# Refining a nanobody against a thioesterase domain-containing protein

The target is a thioesterase domain-containing protein from a Nitrospirota bacterium, possibly a single domain of it. The nanobody's site consists mainly of β-strands, with a few loop residues, and mixes hydrophobic and charged side chains.

Target sequence: MKFASASGRWLIEDYNGGPEGLMRSLTQKVVDELPQDALGHVKGFAEFDGGEVYVSSTLIPVEINLSTKGKFKGGAITANMVLVFAELTADIMEQALELGKQKVETGFNCRFIKERKR

Starting nanobody: DVQLVESGGGLVQAGGSLGLSCAASGTLGDVIITGWYRQAPGKQREMVATSFLGRLTDYADSAKGRFTISRDNAKNTVYLQMNSLKPEDTAVYYCNYLTLPERAELETYWGQGTQVTVSS

The predicted pose of the binder on its target:
Amino acid sequence: MKFASASGRWLIEDYNGGPEGLMRSLTQKVVDELPQDALGHVKGFAEFDGGEVYVSSTLIPVEINLSTKGKFKGGAITANMVLVFAELTADIMEQALELGKQKVETGFNCRFIKERKR
Amino acid sequence: DVQLVESGGGLVQAGGSLGLSCAASGTLGDVIITGWYRQAPGKQREMVATSFLGRLTDYADSAKGRFTISRDNAKNTVYLQMNSLKPEDTAVYYCNYLTLPERAELETYWGQGTQVTVSS
């Protein structure tokens, strides 16, 4: 049995919406790029002025759970996402993160600026 | 803060059985992987058993058919049942948790270890 992980961290600019919608969309688009029967876990976290959004998802079945603390009043959003999966390579998961991010950027005409891991 | 405490180690004669437990205290995120590792004197730490999301298990060849990993999610406790013990199983046994807390950062925790000694 082998398992691997992949992660991304971004500052999101020009997103015309709230952090809940952002994280739900990002998670769905990333999950869409993974094999349908993959066993693993997706976890996301966003920070904004005044609060935080937590998201988690599985793939068997796809189930996205979201929880928000605080109220969004505009401004930049910092987000990170981690994938941990059995029997997948890090390359596959990194591709899923990149493709999912790009689809959110295109779909919402926003920018994800890569940040260093803390 | 998270602490892992192993228990159940001890001295047993060859052919005997022991059950190890590893209780986690403190605030855990989602537990993704649990595992048992061991280190004999003069050797490197080696995997004995791992469990991914409680769904997929893996065992070292030396443990297959004799050892069973299991978990009680309600108690945040992972177990290793060891049967048909051999002197070669003598080692310090460590539990390991890989977790994914709410802030989406992987965290790894190790227990302090529990000694298992199998006499001939």
């Amino acid at each position: 049995m082998k398992f691997a992980s992949a992660s991304g961290r971004w500052l999101i600019e020009d997103y015309n919406g709230g952090p809940e919608g952002l994280m739900r969309s990002l998670t769905q688009k990333v999950v869409d790029e993974l094999p349908q029967d993959a066993l693993g876990h997706v976890k996301g976290f966003a920070e904004f002025d005044g609060g935080e959004v937590y998201v988690s998802s599985t793939l068997i079945p796809v189930e996205i759970n979201l929880s928000t603390k605080g109220k969004f009043k505009g401004g930049a959003i910092t987000a990170n996402m981690v994938l941990v999966f059995a029997e997948l390579t890090a390359d596959i998961m990194e591709q899923a993160l990149e493709l999912g991010k790009q689809k959110v950027e295109t779909g919402f005409n926003c920018r994800f600026i890569k940040e260093r891991k803390r | 803060d998270v602490q892992l405490v192993e228990s159940g180690g001890g001295l047993v004669q060859a052919g005997g059985s022991l059950g190890l437990s590893c209780a986690a205290s403190g605030t855990l995120g989602d537990v993704i992987i649990t595992g048992w590792y061991r280190q004999a004197p003069g050797k490197q730490r080696e995997m004995v058993a791992t469990s991914f999301l409680g769904r997929l298990t893996d065992y070292a060849d030396s443990a297959k058919g004799r050892f069973t990993i299991s978990r009680d999610n309600a108690k945040n406790t992972v177990y290793l049942q060891m049967n048909s013990l051999k002197p070669e199983d003598t080692a310090v046994y460590y539990c390991n948790y890989l977790t994914l807390p709410e802030r989406a950062e992987l965290e790894t925790y190790w227990g302090q270890g529990t000694q298992v000694t199998v006499s001939s």

Residues are numbered sequentially along each chain, not by an antibody convention. All structures and effects on binding are computed predictions, not measurements.

Initially, the binder's CDR2 covers a hydrophobic patch around target Phe3, Leu39 and Val84. CDR1 meets target His41 and Lys43, while CDR3 reaches target Phe45, Glu47 and Asn80. Each candidate is made from, and compared with, the best design so far, called the incumbent.

## 1. L53F

Binder Leu53, in CDR2, rests against target Leu39 and Gly40. Introducing L53F sharply lowers the predicted affinity. The candidate has no reliable pose, so its contacts cannot be read, but a rigid ring may be too bulky here.

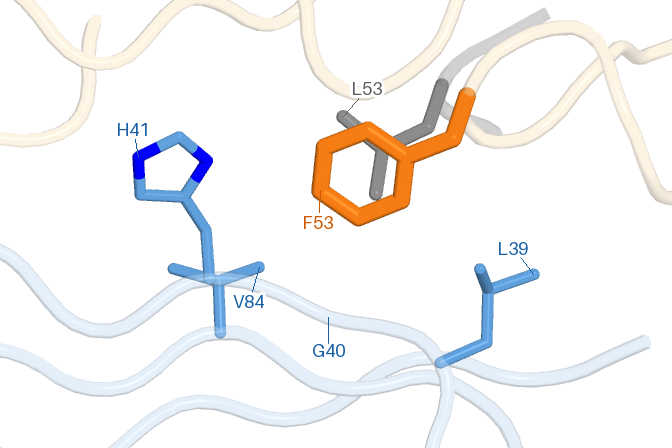
L53F beside target Leu39, Gly40, His41 and Val84, with the old side chain gray, the new one orange and target residues blue. Here and below, any dashes link polar atoms that lie close in one sampled model; a bond that most other predictions lack is treated as absent in the text.

## 2. I33V

Binder Ile33, in CDR1, touches target Phe3. With I33V, predicted association is favored over that of the incumbent, and the mutation is kept. Val33 still meets target Phe3, now joined by binder Leu98. Removing a methyl group may let the surrounding surface settle closer to the ring.

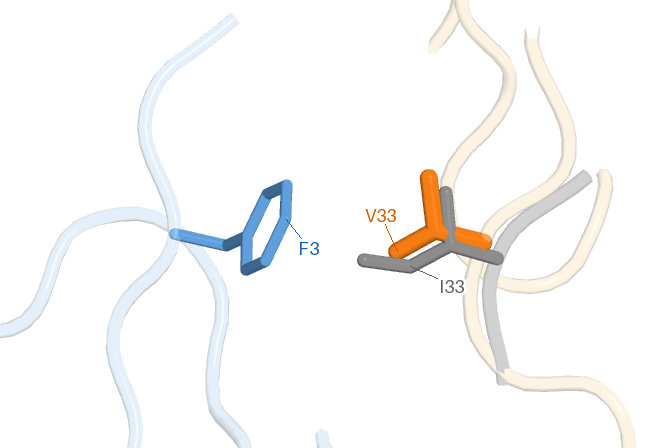
I33V beside target Phe3.

## 3. P101N

Binder Pro101, in CDR3, only grazes target Lys43. The P101N candidate is predicted to outperform the incumbent and replaces it. Asn101 is equally peripheral, but binder Leu100 gains contact with target His41 and Val84, and binder Ala104 adds packing against target Asn80. Releasing proline's backbone constraint plausibly helps these neighbors fit.

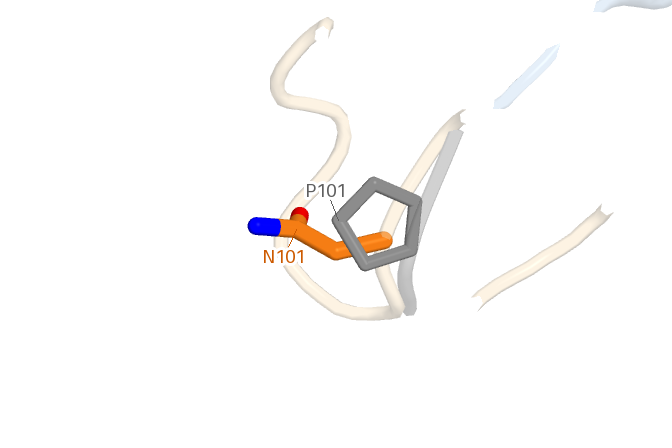
P101N, with no target residue near enough to draw.

## 4. D58W

Binder Asp58, in CDR2, touches target Met1 and hydrogen-bonds to its backbone. Introducing D58W raises the predicted affinity, and the mutation is carried forward. Trp58 leaves target Met1 to lie against target Lys2. Its broad indole ring probably buries enough surface to outweigh the lost hydrogen bond.

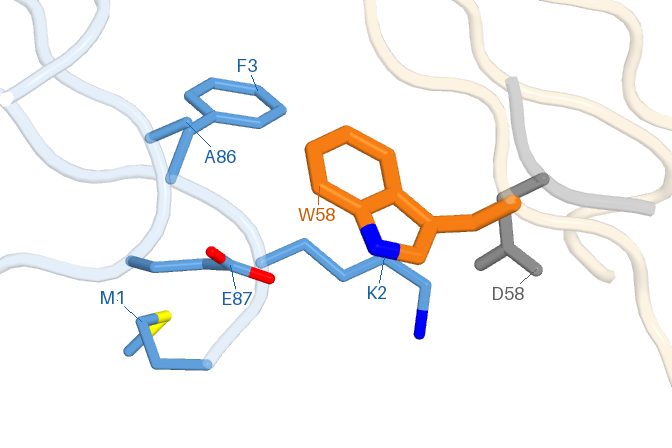
D58W with target Met1, Lys2, Phe3, Ala86 and Glu87.

## 5. F52L+L56Y

In CDR2, binder Phe52 nestles among target Phe3, Leu39, Gly40, Val84, Phe85 and Ala86, while binder Leu56 touches target Leu39. With F52L+L56Y, modelled association is strongly disfavored relative to the incumbent.

Tyr56 keeps that position's contact, but Leu52 no longer reaches the target strand from Val84 to Ala86. Binder Leu53 loses its packing and binder Asp30 its hydrogen bond to target His41, although binder Trp58 gains contacts. The missing ring at position 52 is a likely cause, but the two mutations are not separated.

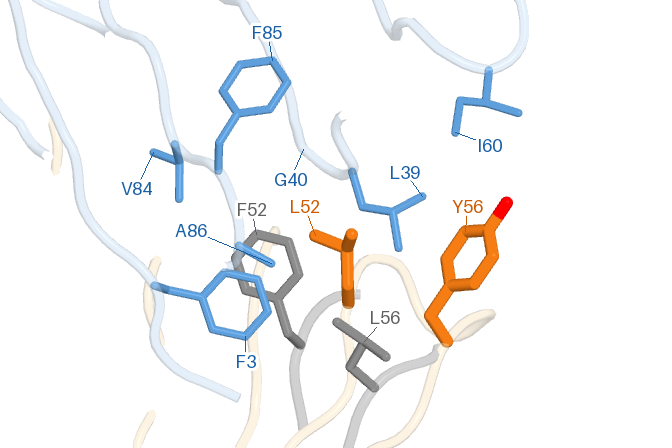
F52L+L56Y with target residues including Phe3, Leu39, Val84 and Phe85.

## 6. F52T+R103L

Binder Phe52 covers the hydrophobic patch. Binder Arg103, in CDR3, lies on target Phe45, forms salt bridges with target Glu47 and Glu52, and makes a backbone hydrogen bond with target Asn80. The F52T+R103L candidate is predicted to underperform the incumbent by a wide margin. No dependable pose emerges. Lost aromatic packing, lost charge pairing or both could be responsible.

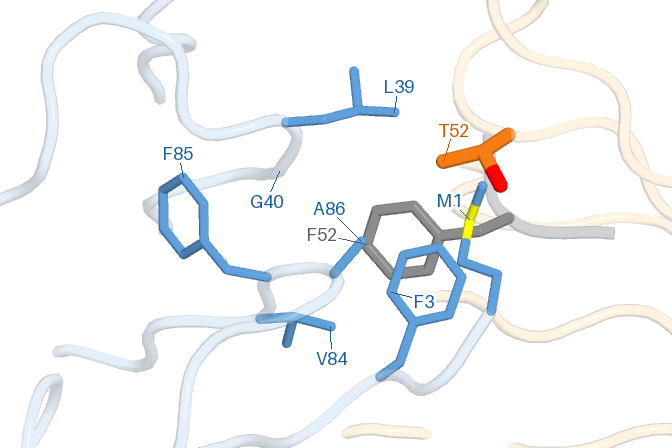
F52T with target residues including Phe3, Leu39 and Val84.

## 7. F52S

Here binder Phe52, which spans the patch from target Phe3 to Ala86, changes alone. Introducing F52S greatly lowers the predicted affinity, and the binder cannot be placed with confidence. Small, polar serine presumably leaves the patch uncovered, which suggests that the ring anchors the interface.

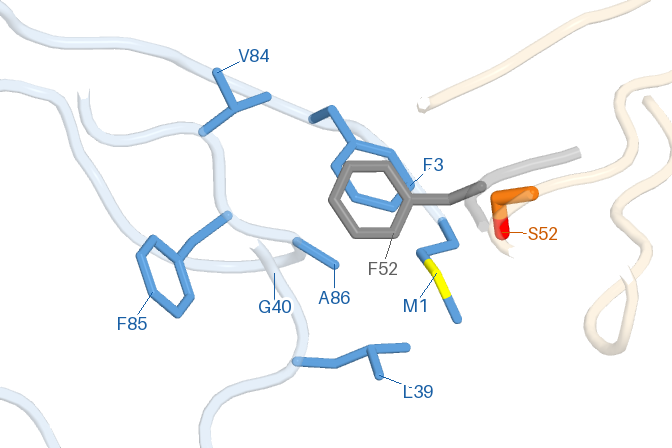
F52S with target residues including Phe3, Leu39 and Ala86.

## 8. D30P+L53W

Binder Asp30, in CDR1, hydrogen-bonds to target His41 and forms a salt bridge with target Lys43. Binder Leu53 contacts target Leu39 and Gly40. With D30P+L53W, predicted association is heavily disfavored relative to the incumbent, and the pose is uncertain. Tryptophan may crowd position 53, as suspected for phenylalanine, but proline also removes a charge and restricts the backbone, so neither can be singled out.

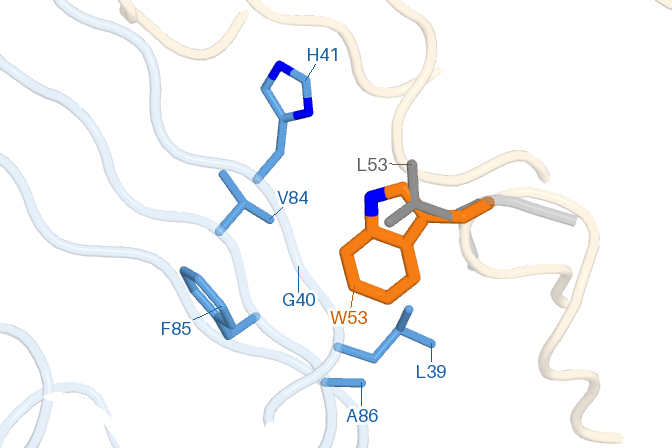
L53W laid onto the earlier design's pose, near target Leu39, Gly40, His41 and Val84.

## 9. T108S

Binder Thr108, in CDR3, makes no persistent contact with the target. The T108S candidate is predicted to perform like the incumbent, which stays. Ser108 is similarly unengaged, so the lost methyl group probably matters little to the interface.

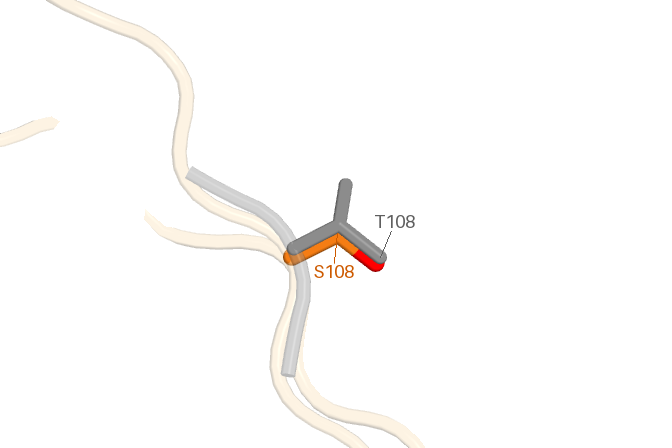
T108S, with no target residue near enough to draw.

## 10. F52Y

The ring of binder Phe52 contacts target Phe3, Leu39 and Gly40, along with the strand from Val84 to Ala86. Introducing F52Y lowers the predicted affinity steeply.

Tyr52 gains a hydrogen bond to the backbone of target Gly40 but loses that strand. Binder Leu53 also disengages, and binder Asp30 loses its bond to target His41. Accommodating the hydroxyl apparently displaces the ring: a new hydrogen bond need not repay the packing it disrupts.

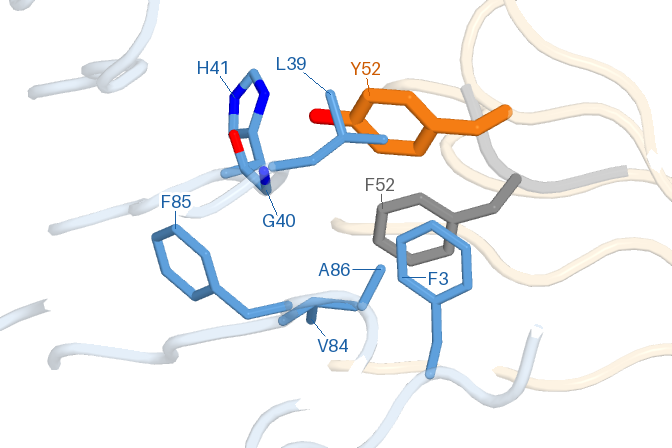
F52Y with target residues including Phe3, Gly40, His41 and Val84.

## 11. W58E

Binder Trp58 lies against target Lys2. With W58E, computed association is disfavored relative to the incumbent. Glu58 gives up this contact and hydrogen-bonds to the backbone of target Met1, as the original aspartate does. Broad packing seems worth more here than a polar link to the chain's end.

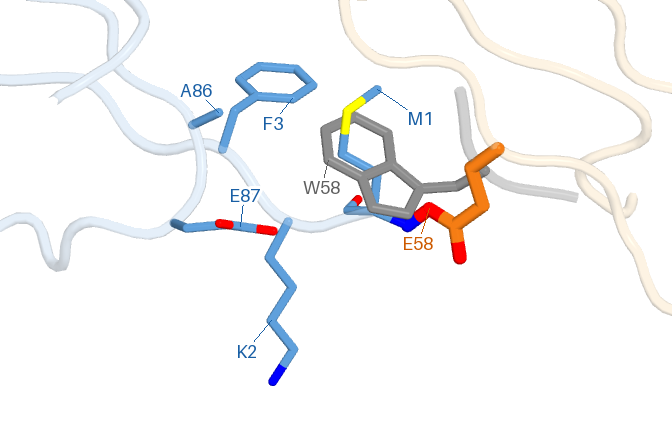
W58E with target Met1, Lys2, Phe3, Ala86 and Glu87.

## 12. A104G

Binder Ala104, in CDR3, fits against target Lys43, Gly44 and Asn80, making a backbone hydrogen bond with the last. The A104G candidate is predicted to fall far below the incumbent and has no well-defined pose. Glycine removes the methyl group and adds flexibility, which may cost packing and unsettle the loop.

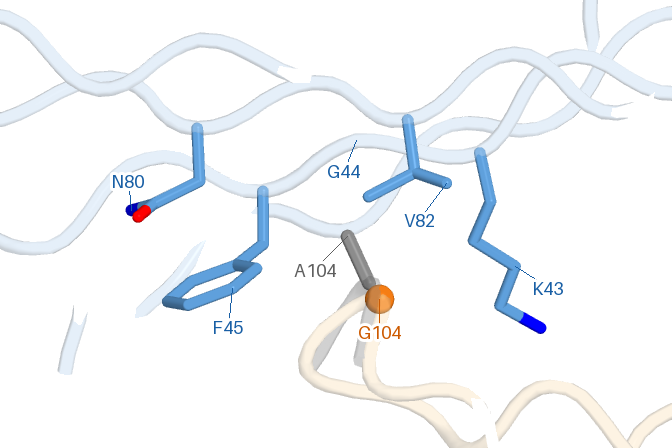
A104G with target Lys43, Gly44, Phe45, Asn80 and Val82.

## 13. T50W

Binder Thr50, in CDR2, just brushes target Phe3. Introducing T50W leaves the predicted affinity about the same, and the mutation is not adopted. Trp50 does press against target Lys2 and Phe3, so the contacts do not explain the lack of gain.

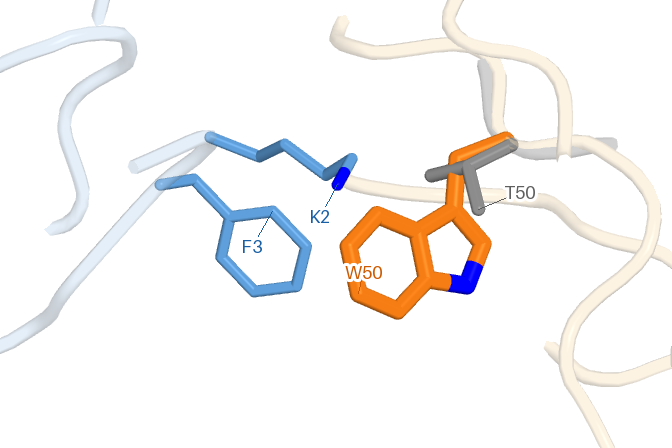
T50W beside target Lys2 and Phe3.

## 14. L53S+L100I

Binder Leu53 touches target Leu39 and Gly40, while binder Leu100, in CDR3, meets target His41, Lys43, Val82 and Val84. With L53S+L100I, predicted association is favored over that of the incumbent, and both mutations are kept.

Ser53 now hydrogen-bonds to target His41 in place of binder Asp30, which gains packing against target Lys43. Ile100 retains only target Lys43 and Val82. Binder Glu102 leaves target Tyr54, and binder Arg103 loses its salt bridge to target Glu52. A small polar residue may suit position 53, but neither mutation is tested alone, so the credit belongs to the pair.

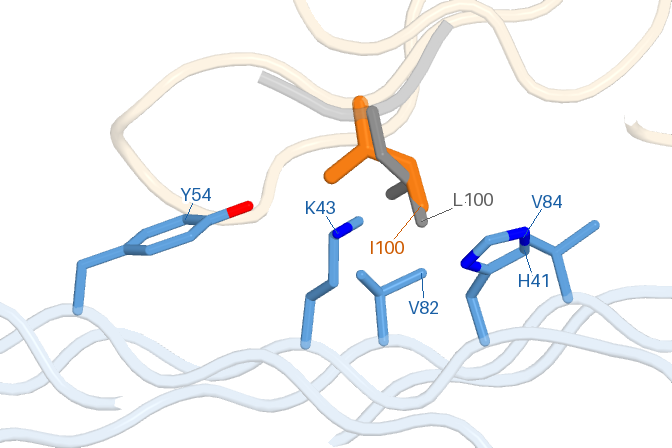
L100I with target His41, Lys43, Tyr54, Val82 and Val84.

## 15. F52E

In the new incumbent, binder Phe52 still spans the hydrophobic patch. The F52E candidate is predicted to underperform it severely. Glu52 hydrogen-bonds to target His41 but packs only against target Phe3. Binder Ser53, Arg55 and Trp58 lose their contacts with target His41, Leu39 and Lys2, respectively. A carboxylate is costly to bury and probably shifts CDR2 away from the patch.

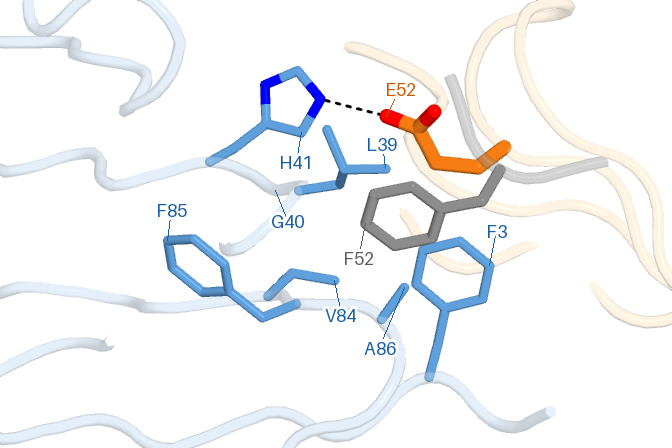
F52E with target residues including Phe3, Leu39, His41 and Val84.

## 16. W58D

Binder Trp58 now touches target Lys2, Ala86 and Glu87. Introducing the reversion W58D lowers the predicted affinity. Asp58 regains its packing and hydrogen bond with target Met1, which binder Phe52 and Leu56 also touch. These contacts apparently cannot replace the indole's, in agreement with candidates 4 and 11.

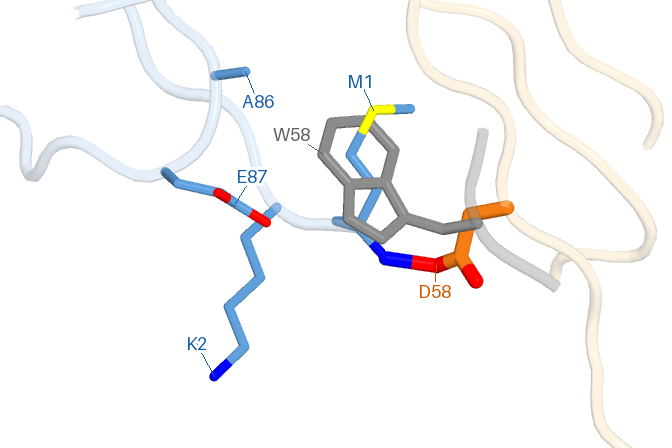
W58D with target Met1, Lys2, Ala86 and Glu87.

## 17. D30E

Binder Asp30 rests against target Lys43 and forms a salt bridge with it. With D30E, predicted association is on par with that of the incumbent, which is retained. Glu30 loses the packing but keeps the salt bridge, suggesting that either acid can reach the lysine.

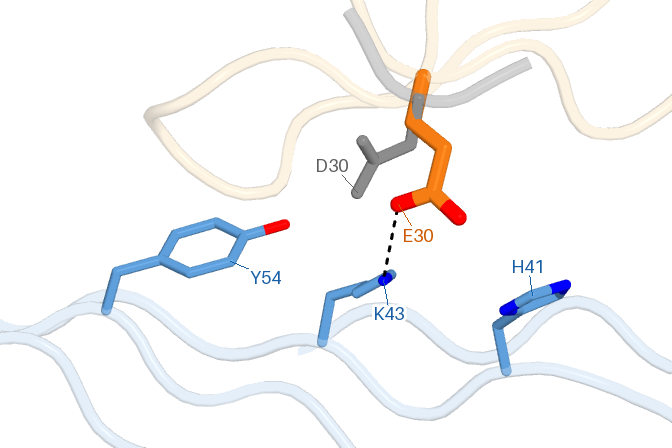
D30E with target His41, Lys43 and Tyr54.

## The resulting design

Candidate 14 is the best overall. It carries I33V+L53S+D58W+L100I+P101N, has a confidently modelled interface and is predicted to bind far better than the starting nanobody.

Its sequence: DVQLVESGGGLVQAGGSLGLSCAASGTLGDVIVTGWYRQAPGKQREMVATSFSGRLTWYADSAKGRFTISRDNAKNTVYLQMNSLKPEDTAVYYCNYLTINERAELETYWGQGTQVTVSS

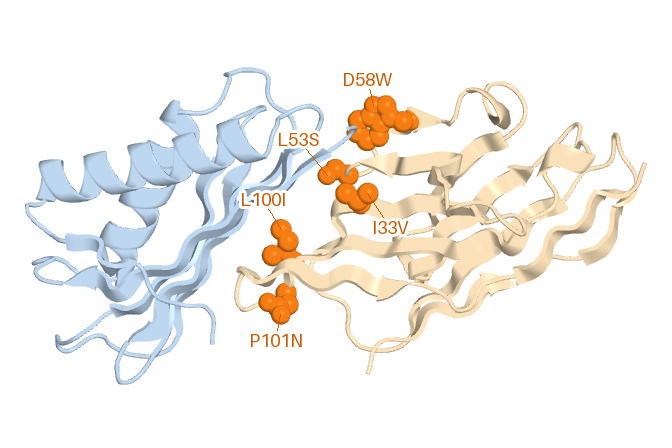
The whole final complex, with the target pale blue, the binder pale orange and the mutated side chains as orange spheres.

## What this target wants from a binder

Above all, the predictions favor phenylalanine at binder position 52, linking target Phe3, Leu39 and Gly40 to the strand from Val84 to Ala86. Around it, they favor valine at 33 against target Phe3, and tryptophan at 58 against target Lys2, Ala86 and Glu87. Serine at 53, bonded to target His41, is favored together with isoleucine at 100. Either acidic residue at 30 pairs with target Lys43.

In CDR3, the predictions prefer asparagine to proline at 101, and alanine at 104 against target Lys43 and Gly44. Binder Arg103 retains its salt bridge to target Glu47, although its contribution is never isolated.

They argue against acidic residues at 58, glycine at 104 and aromatic bulk at 53. Every candidate that replaces binder Phe52, even with tyrosine, is predicted to bind far worse.